Designing a minibinder against GDP-mannose pyrophosphatase

A glutamine stands out on this face of GDP-mannose pyrophosphatase from Phycisphaerae, offering a 68-residue minibinder both hydrogen bonds and a surface to lean on. All structures and binding outcomes here are computed, not measured.

Target: MEMAANCNADGRRVLFKGAKFDFVELSIPAPGGATLRRQYVQHPGAVIILPILEGPEPMVVLIRNRRHAISADLFELPAGTLERGEEPLKCAARELREETGLTAATISPLGWFYTSPGLSDEKMWAFVARGLTQVGQALEPDEQLTVHPTPATRALSMIQSGELVDAKSMLTLMWAARLGLIPA

Starting binder: MRKMKFSFDSDKLLLYYLKFIYKTNEGEKAKELIKNVAEGQAETLFSSEKKQEKYVKRILKELKKQLQ

Folding the sequences together gives this model.
Amino acid sequence: MEMAANCNADGRRVLFKGAKFDFVELSIPAPGGATLRRQYVQHPGAVIILPILEGPEPMVVLIRNRRHAISADLFELPAGTLERGEEPLKCAARELREETGLTAATISPLGWFYTSPGLSDEKMWAFVARGLTQVGQALEPDEQLTVHPTPATRALSMIQSGELVDAKSMLTLMWAARLGLIPA
Amino acid sequence: MRKMKFSFDSDKLLLYYLKFIYKTNEGEKAKELIKNVAEGQAETLFSSEKKQEKYVKRILKELKKQLQ
């Protein structure tokens, strides 16, 4: 089989080049000389940030984000895509500032996970941000995003009630609660 | 710089966050941020600019009382 002229260096074919990520096809040799073809979204990687406002009633900082693919607003933790060559920790600080107007004295890794490996290769690094200061940040014209500071116990109950249904945010909140980083 | 939008489940939570801003920022910067956050909440609650202004004035007055 002749290799397609538009294959990437790693042997995948770009089927559609998007603004932020590509739709690609990987050709895989299979037993019996067949070729398997797998389509997926090739993603640069992303971060999610759990901002904790410390105090007698600890709060987390949610956002209300317009998700055009489902025509709805969702409650989410701040999150964003890595820029070219950007390390995850630097991205976390940048995205926290851009989406909530907050800076943090500490940003510590929680871990990482794949968001939906049946659809994309997106790898997401999770962080906890503490020692917060509101410094203000203008949103870009195309972002429909509202900052929603919420008691930590309320944010967890929103998972139970079905008010918070964004998987990466649910995972990160429940993961932090399991580790005792926020009250359950 | 564009003004951020905010939503809080209650005025009590808004005031809690405004006190956080007051404690973590200095002087005129704190005042500006507090006003912007209160305005951000007012914009999510009301479409009328007159109702937004009235709300913000009420919130700032209550904040001043709580900071005494």

That glutamine is the target's Gln134. The binder's first helix lies across it and the nearby nonpolar residues, while a short binder strand pairs with the target's backbone at Val147. Each round edits the incumbent, the best binder so far.

Q: Is Ser7→Asn/Tyr17→Arg/Ile21→Val predicted to strengthen or weaken binding?

A: Predicted to weaken it greatly. In the incumbent, Ser7 hydrogen-bonds to target Val147 and His148, Tyr17 rests on target Leu53 and Pro149, and both Tyr17 and Ile21 meet Gln134. The variant cannot be placed reliably. Arginine may bring charge onto a nonpolar patch, but no edit is tested alone.

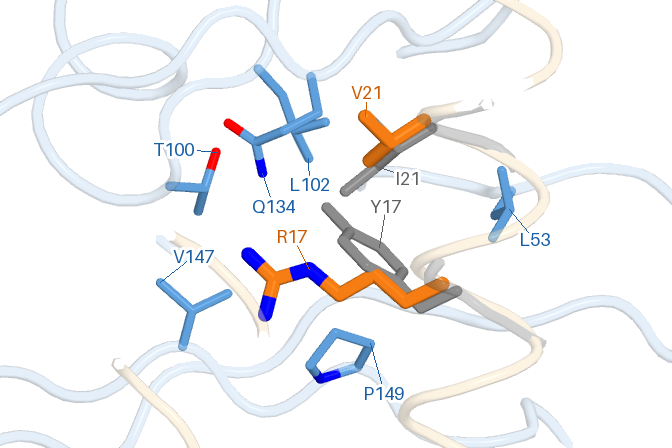
Tyr17→Arg/Ile21→Val overlaid on the incumbent's pose near target Leu53, Gln134 and Pro149, with old side chains gray, new ones orange and target residues blue. Throughout, dashed lines are the polar contacts of just the one model drawn; the text counts only contacts that most of the models share.

Q: Is predicted binding preserved, improved or reduced following Lys5→Arg/Phe6→Trp/Phe20→Pro?

A: Sharply reduced. The binder's strand residues Lys5 and Phe6 lie against target Thr146 and Val147, and its Phe20 covers target Leu53, Leu102, Leu132 and Thr133. No dependable binding mode emerges afterward. Proline is a plausible culprit, since it removes the aromatic ring and tends to break helices.

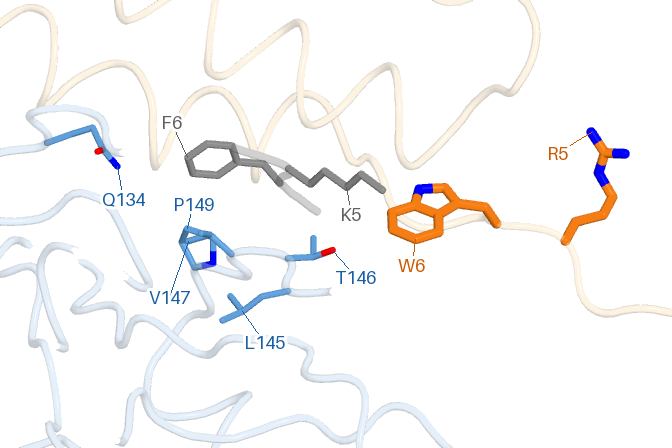
Lys5→Arg/Phe6→Trp overlaid on the incumbent's pose near target Thr146 and Val147.

Q: How does Lys5→Leu/Phe6→Met/Asn25→Gln rate as a change to predicted binding?

A: Very harmful, most likely. Besides altering the strand, this lengthens the binder's loop residue Asn25, which hydrogen-bonds to the backbone of target Gln134. A longer amide might miss that partner, but the variant's placement is too uncertain to tell.

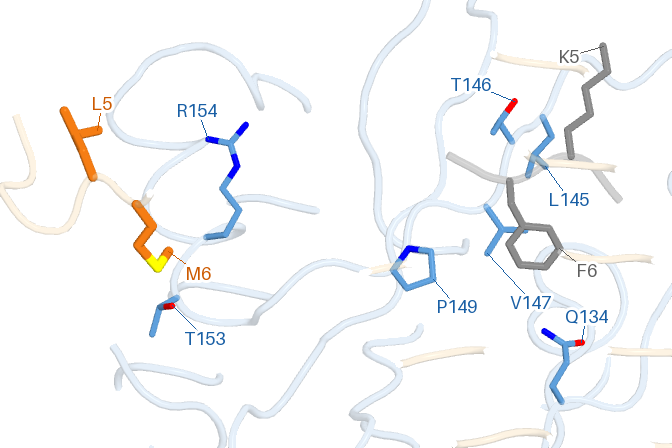
Lys5→Leu/Phe6→Met overlaid on the incumbent's pose beside target Thr146, Val147 and Pro149.

Q: Consider Phe20→Leu. Does it raise, lower or preserve modelled binding?

A: Lowers it, by a lot. From the binder's first helix, leucine still reaches target Leu53 but loses Leu102, Leu132 and Thr133. This lone edit suggests that being nonpolar is not enough: the patch seems to need the breadth of a ring.

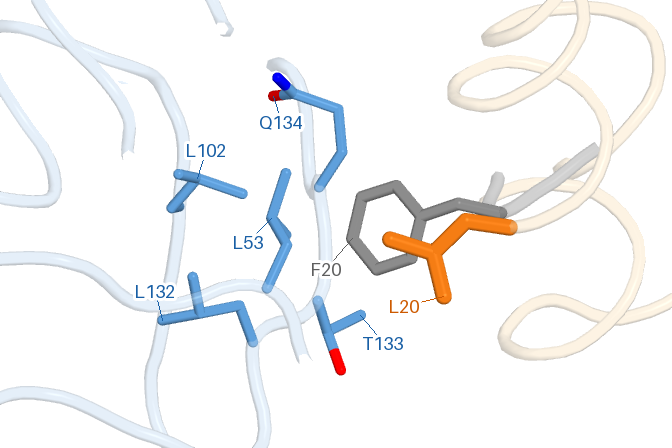
Phe20→Leu among target Leu53, Leu102, Leu132 and Thr133.

Q: Is it true that Met4→Asn would leave binding unaffected?

A: No, binding is expected to drop steeply. Met4, in the loop before the binder's strand, nestles against target Thr100, Gly101, Gly136 and Gln137. With asparagine the binder finds no convincing seat, perhaps because a short polar amide is costly to bury there.

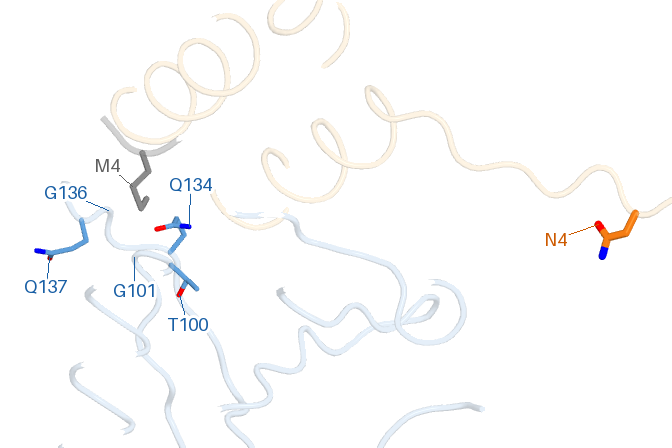
Met4→Asn overlaid on the incumbent's pose near target Thr100, Gly101 and Gly136.

Q: Is Lys5→His/Phe6→Leu/Phe8→His tolerated without loss of predicted affinity?

A: No, much of it is lost. The binder's Phe6 and Phe8 cover target Val147 and Pro149, respectively. A smaller leucine and a more polar histidine may cover these nonpolar residues poorly, though the new contacts are unresolved.

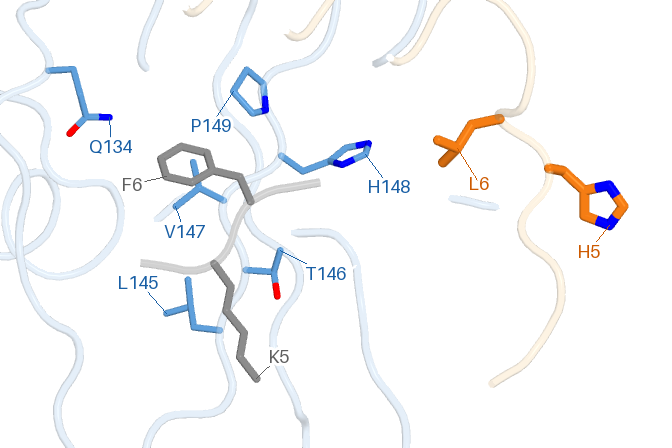
Lys5→His/Phe6→Leu overlaid on the incumbent's pose along target Thr146, Val147 and His148.

Q: Is Phe6→Glu/Asp9→Glu/Tyr16→Asp predicted to strengthen or weaken binding?

A: Predicted to weaken it severely. Acids replace the binder rings that touch target Val147 and Met59, probably a poor match for those greasy side chains. Lengthening Asp9 could also disturb its hydrogen bond to target His148 and salt bridge to Arg154. There is no trustworthy complex to check either idea against.

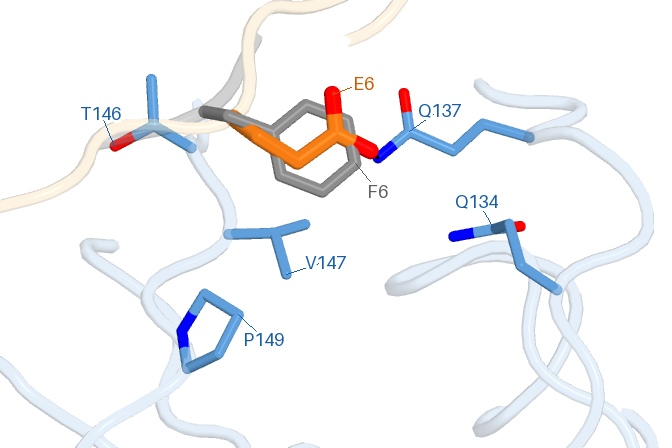
Phe6→Glu near target Gln134, Val147 and Pro149.

Q: Is computed binding preserved, improved or reduced following Phe6→Tyr/Ser7→Asp/Leu13→Tyr?

A: Greatly reduced. The binder gains a hydroxyl near target Val147, a charge where Ser7 bonds to target His148, and bulk where Leu13 meets target Pro151. Crowding or buried polarity might explain the loss, but how this variant sits is unclear.

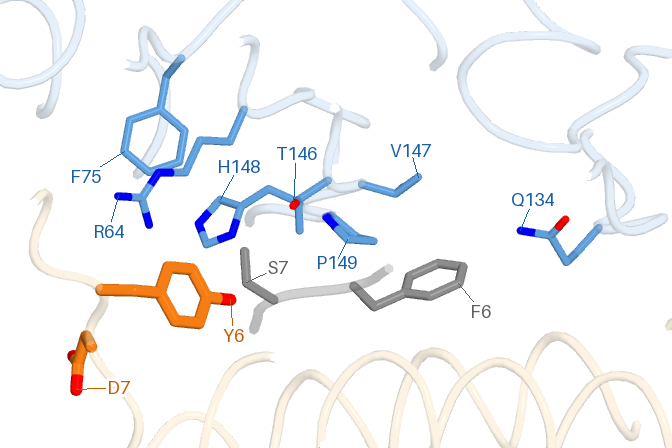
Phe6→Tyr/Ser7→Asp overlaid on the incumbent's pose by target Val147 and His148.

Q: How does Met1→Gln rate as a change to predicted binding?

A: Beneficial, most likely. At the binder's tip, methionine leans on target Gln137 and Ala138, whereas glutamine hydrogen-bonds to Gln137. An amide may suit this polar neighbour better. The edit is carried forward into the incumbent.

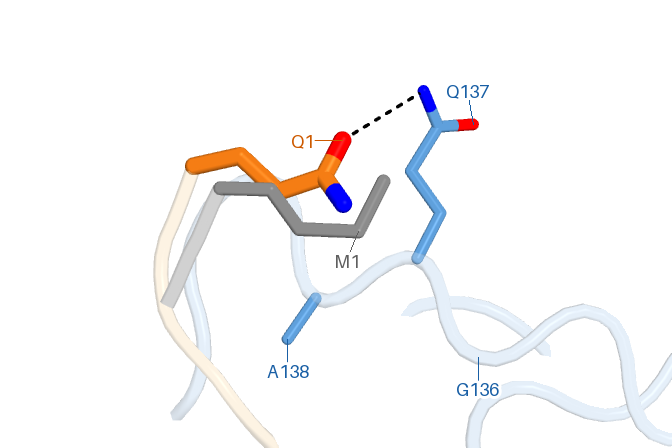
Met1→Gln beside target Gly136, Gln137 and Ala138.

Q: Consider Lys64→Glu. Does it raise, lower or preserve modelled binding?

A: Roughly preserves it. Neither side chain keeps contact with the target from the binder's third helix, which probably explains why reversing the charge matters little. The edit is not kept.

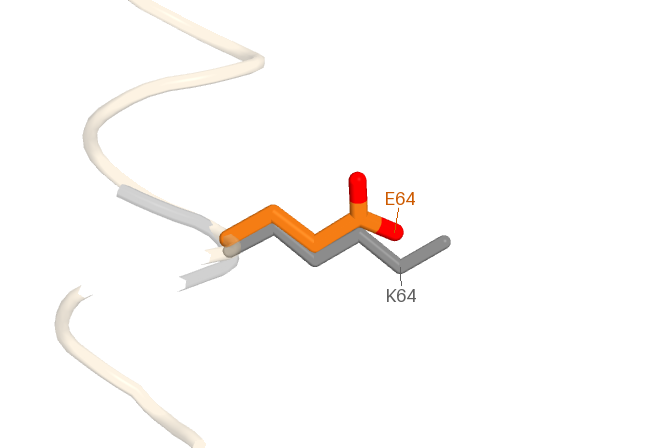
Lys64→Glu, with no target residue close enough to draw.

Q: Is it true that Thr24→Asp would leave binding unaffected?

A: No, predicted binding falls a long way. Thr24, on the binder's first helix, only grazes target Leu132 and Thr133, and the variant has no reliable placement. Such light contact does not explain the loss, though a charge beside the nonpolar patch might.

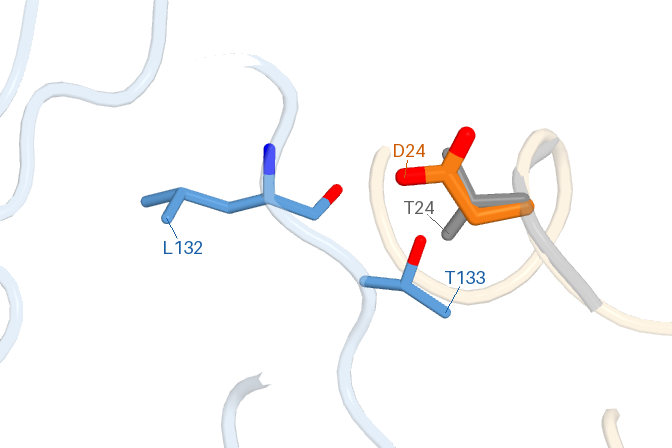
Thr24→Asp next to target Leu132 and Thr133.

Q: Is Met4→Leu/Gly40→Ala/Gln41→His tolerated without loss of predicted affinity?

A: Yes, and predicted affinity even improves. The incumbent's Met4 touches target Thr100, Gly101 and Ala138; leucine, still nonpolar, trades Gly101 for Gly136. Positions 40 and 41, in the binder's second helix, make no lasting target contact before or after, although alanine may steady that helix. The credit cannot be divided, and all three edits join the incumbent.

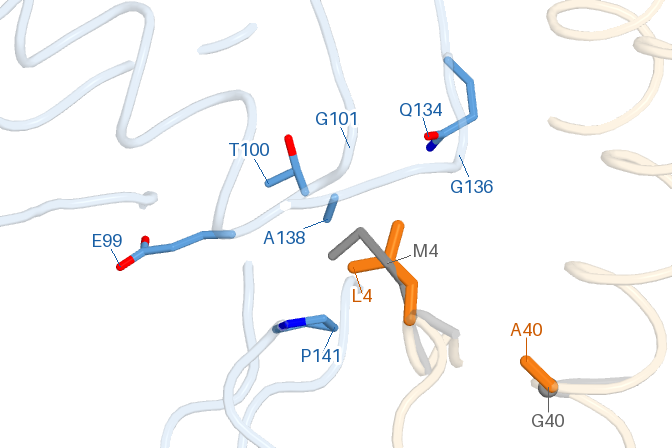
Met4→Leu/Gly40→Ala, with target Thr100, Gly136 and Ala138.

Q: Is Phe8→Tyr/Tyr16→Asn/Thr24→Met predicted to strengthen or weaken binding?

A: Predicted to weaken it drastically. The incumbent's Tyr16 rests on target Met59 and hydrogen-bonds to the backbone of Glu57, and asparagine may be too short to do both. With the new arrangement uncertain, the edits beside target Pro149 and Leu132 remain suspects too.

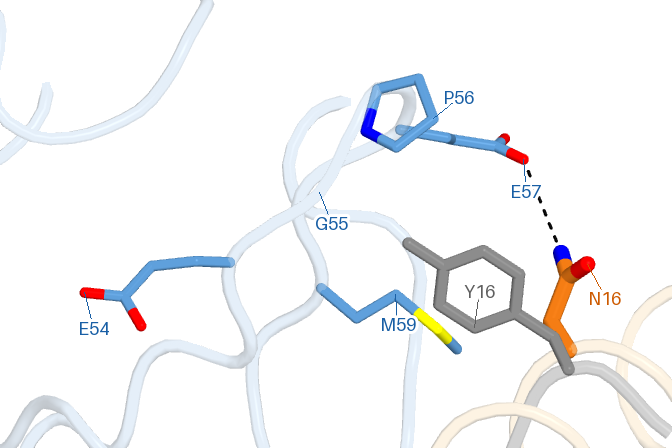
Tyr16→Asn near target Glu57 and Met59.

Q: Is computed binding preserved, improved or reduced following Glu39→Tyr?

A: Preserved, more or less. Neither residue holds on to the target from the binder's second helix, so the ring apparently has nothing to grip. The incumbent stays.

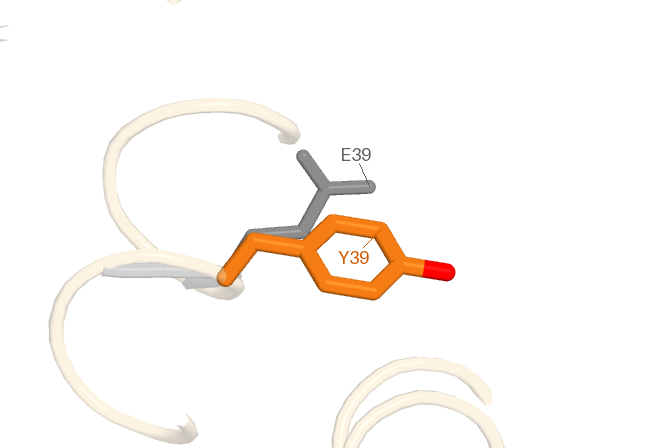
Glu39→Tyr, with no target residue within drawing range.

Q: How does Leu4→Glu/Ser7→Asp/Ile21→Ala rate as a change to predicted binding?

A: Very harmful, most likely. Charges arrive where the binder's Leu4 meets target Thr100, Gly136 and Ala138 and where its Ser7 bonds to target His148, while alanine trims the side chain facing Gln134. Any of these could contribute, and the variant yields no credible binding geometry.

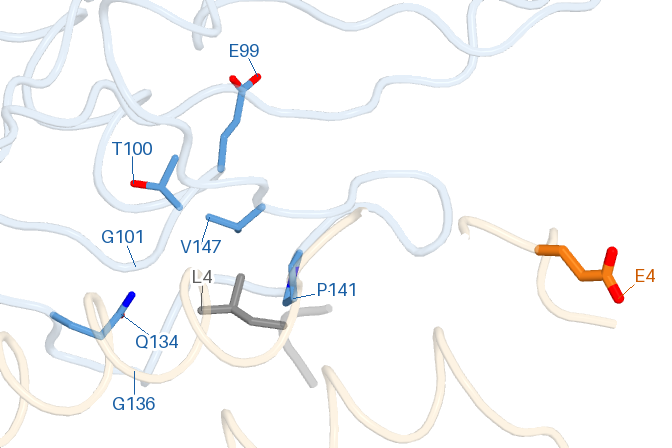
Leu4→Glu overlaid on the incumbent's pose near target Glu99, Thr100 and Gly136.

The best design overall carries Met1→Gln/Met4→Leu/Gly40→Ala/Gln41→His. It has a confidently modelled interface and is predicted to bind far better than the start.

Final binder: QRKLKFSFDSDKLLLYYLKFIYKTNEGEKAKELIKNVAEAHAETLFSSEKKQEKYVKRILKELKKQLQ

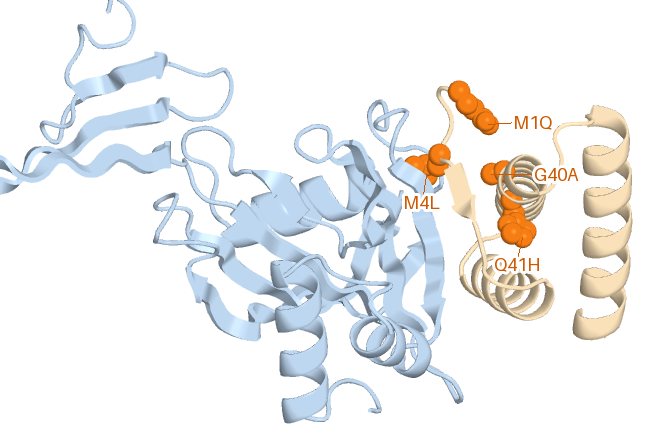
The final complex, with the target pale blue, the binder pale orange and side chains that differ from the start as orange spheres.

The predictions favor a binder that pairs its strand with target Val147 and spreads broad side chains over the nearby nonpolar surface. Single edits support phenylalanine over leucine at binder position 20 and a nonpolar residue at 4. They also favor glutamine at 1, although its hydrogen bond does not persist in the final complex.

Evidence elsewhere comes from combined edits and is less certain. It favors keeping the binder's Phe6, Phe8, Tyr16 and Tyr17 rings, its aliphatic Leu13 and Ile21, and Lys5 on the strand. For polar contacts, it favors Ser7 and Asp9 facing target His148, with Asp9 also reaching Arg154, and the binder's Asn25 facing target Gln134. The changes to avoid are asparagine at 4, aspartate at 24 and, probably, proline in the first helix or new charges against nonpolar target residues.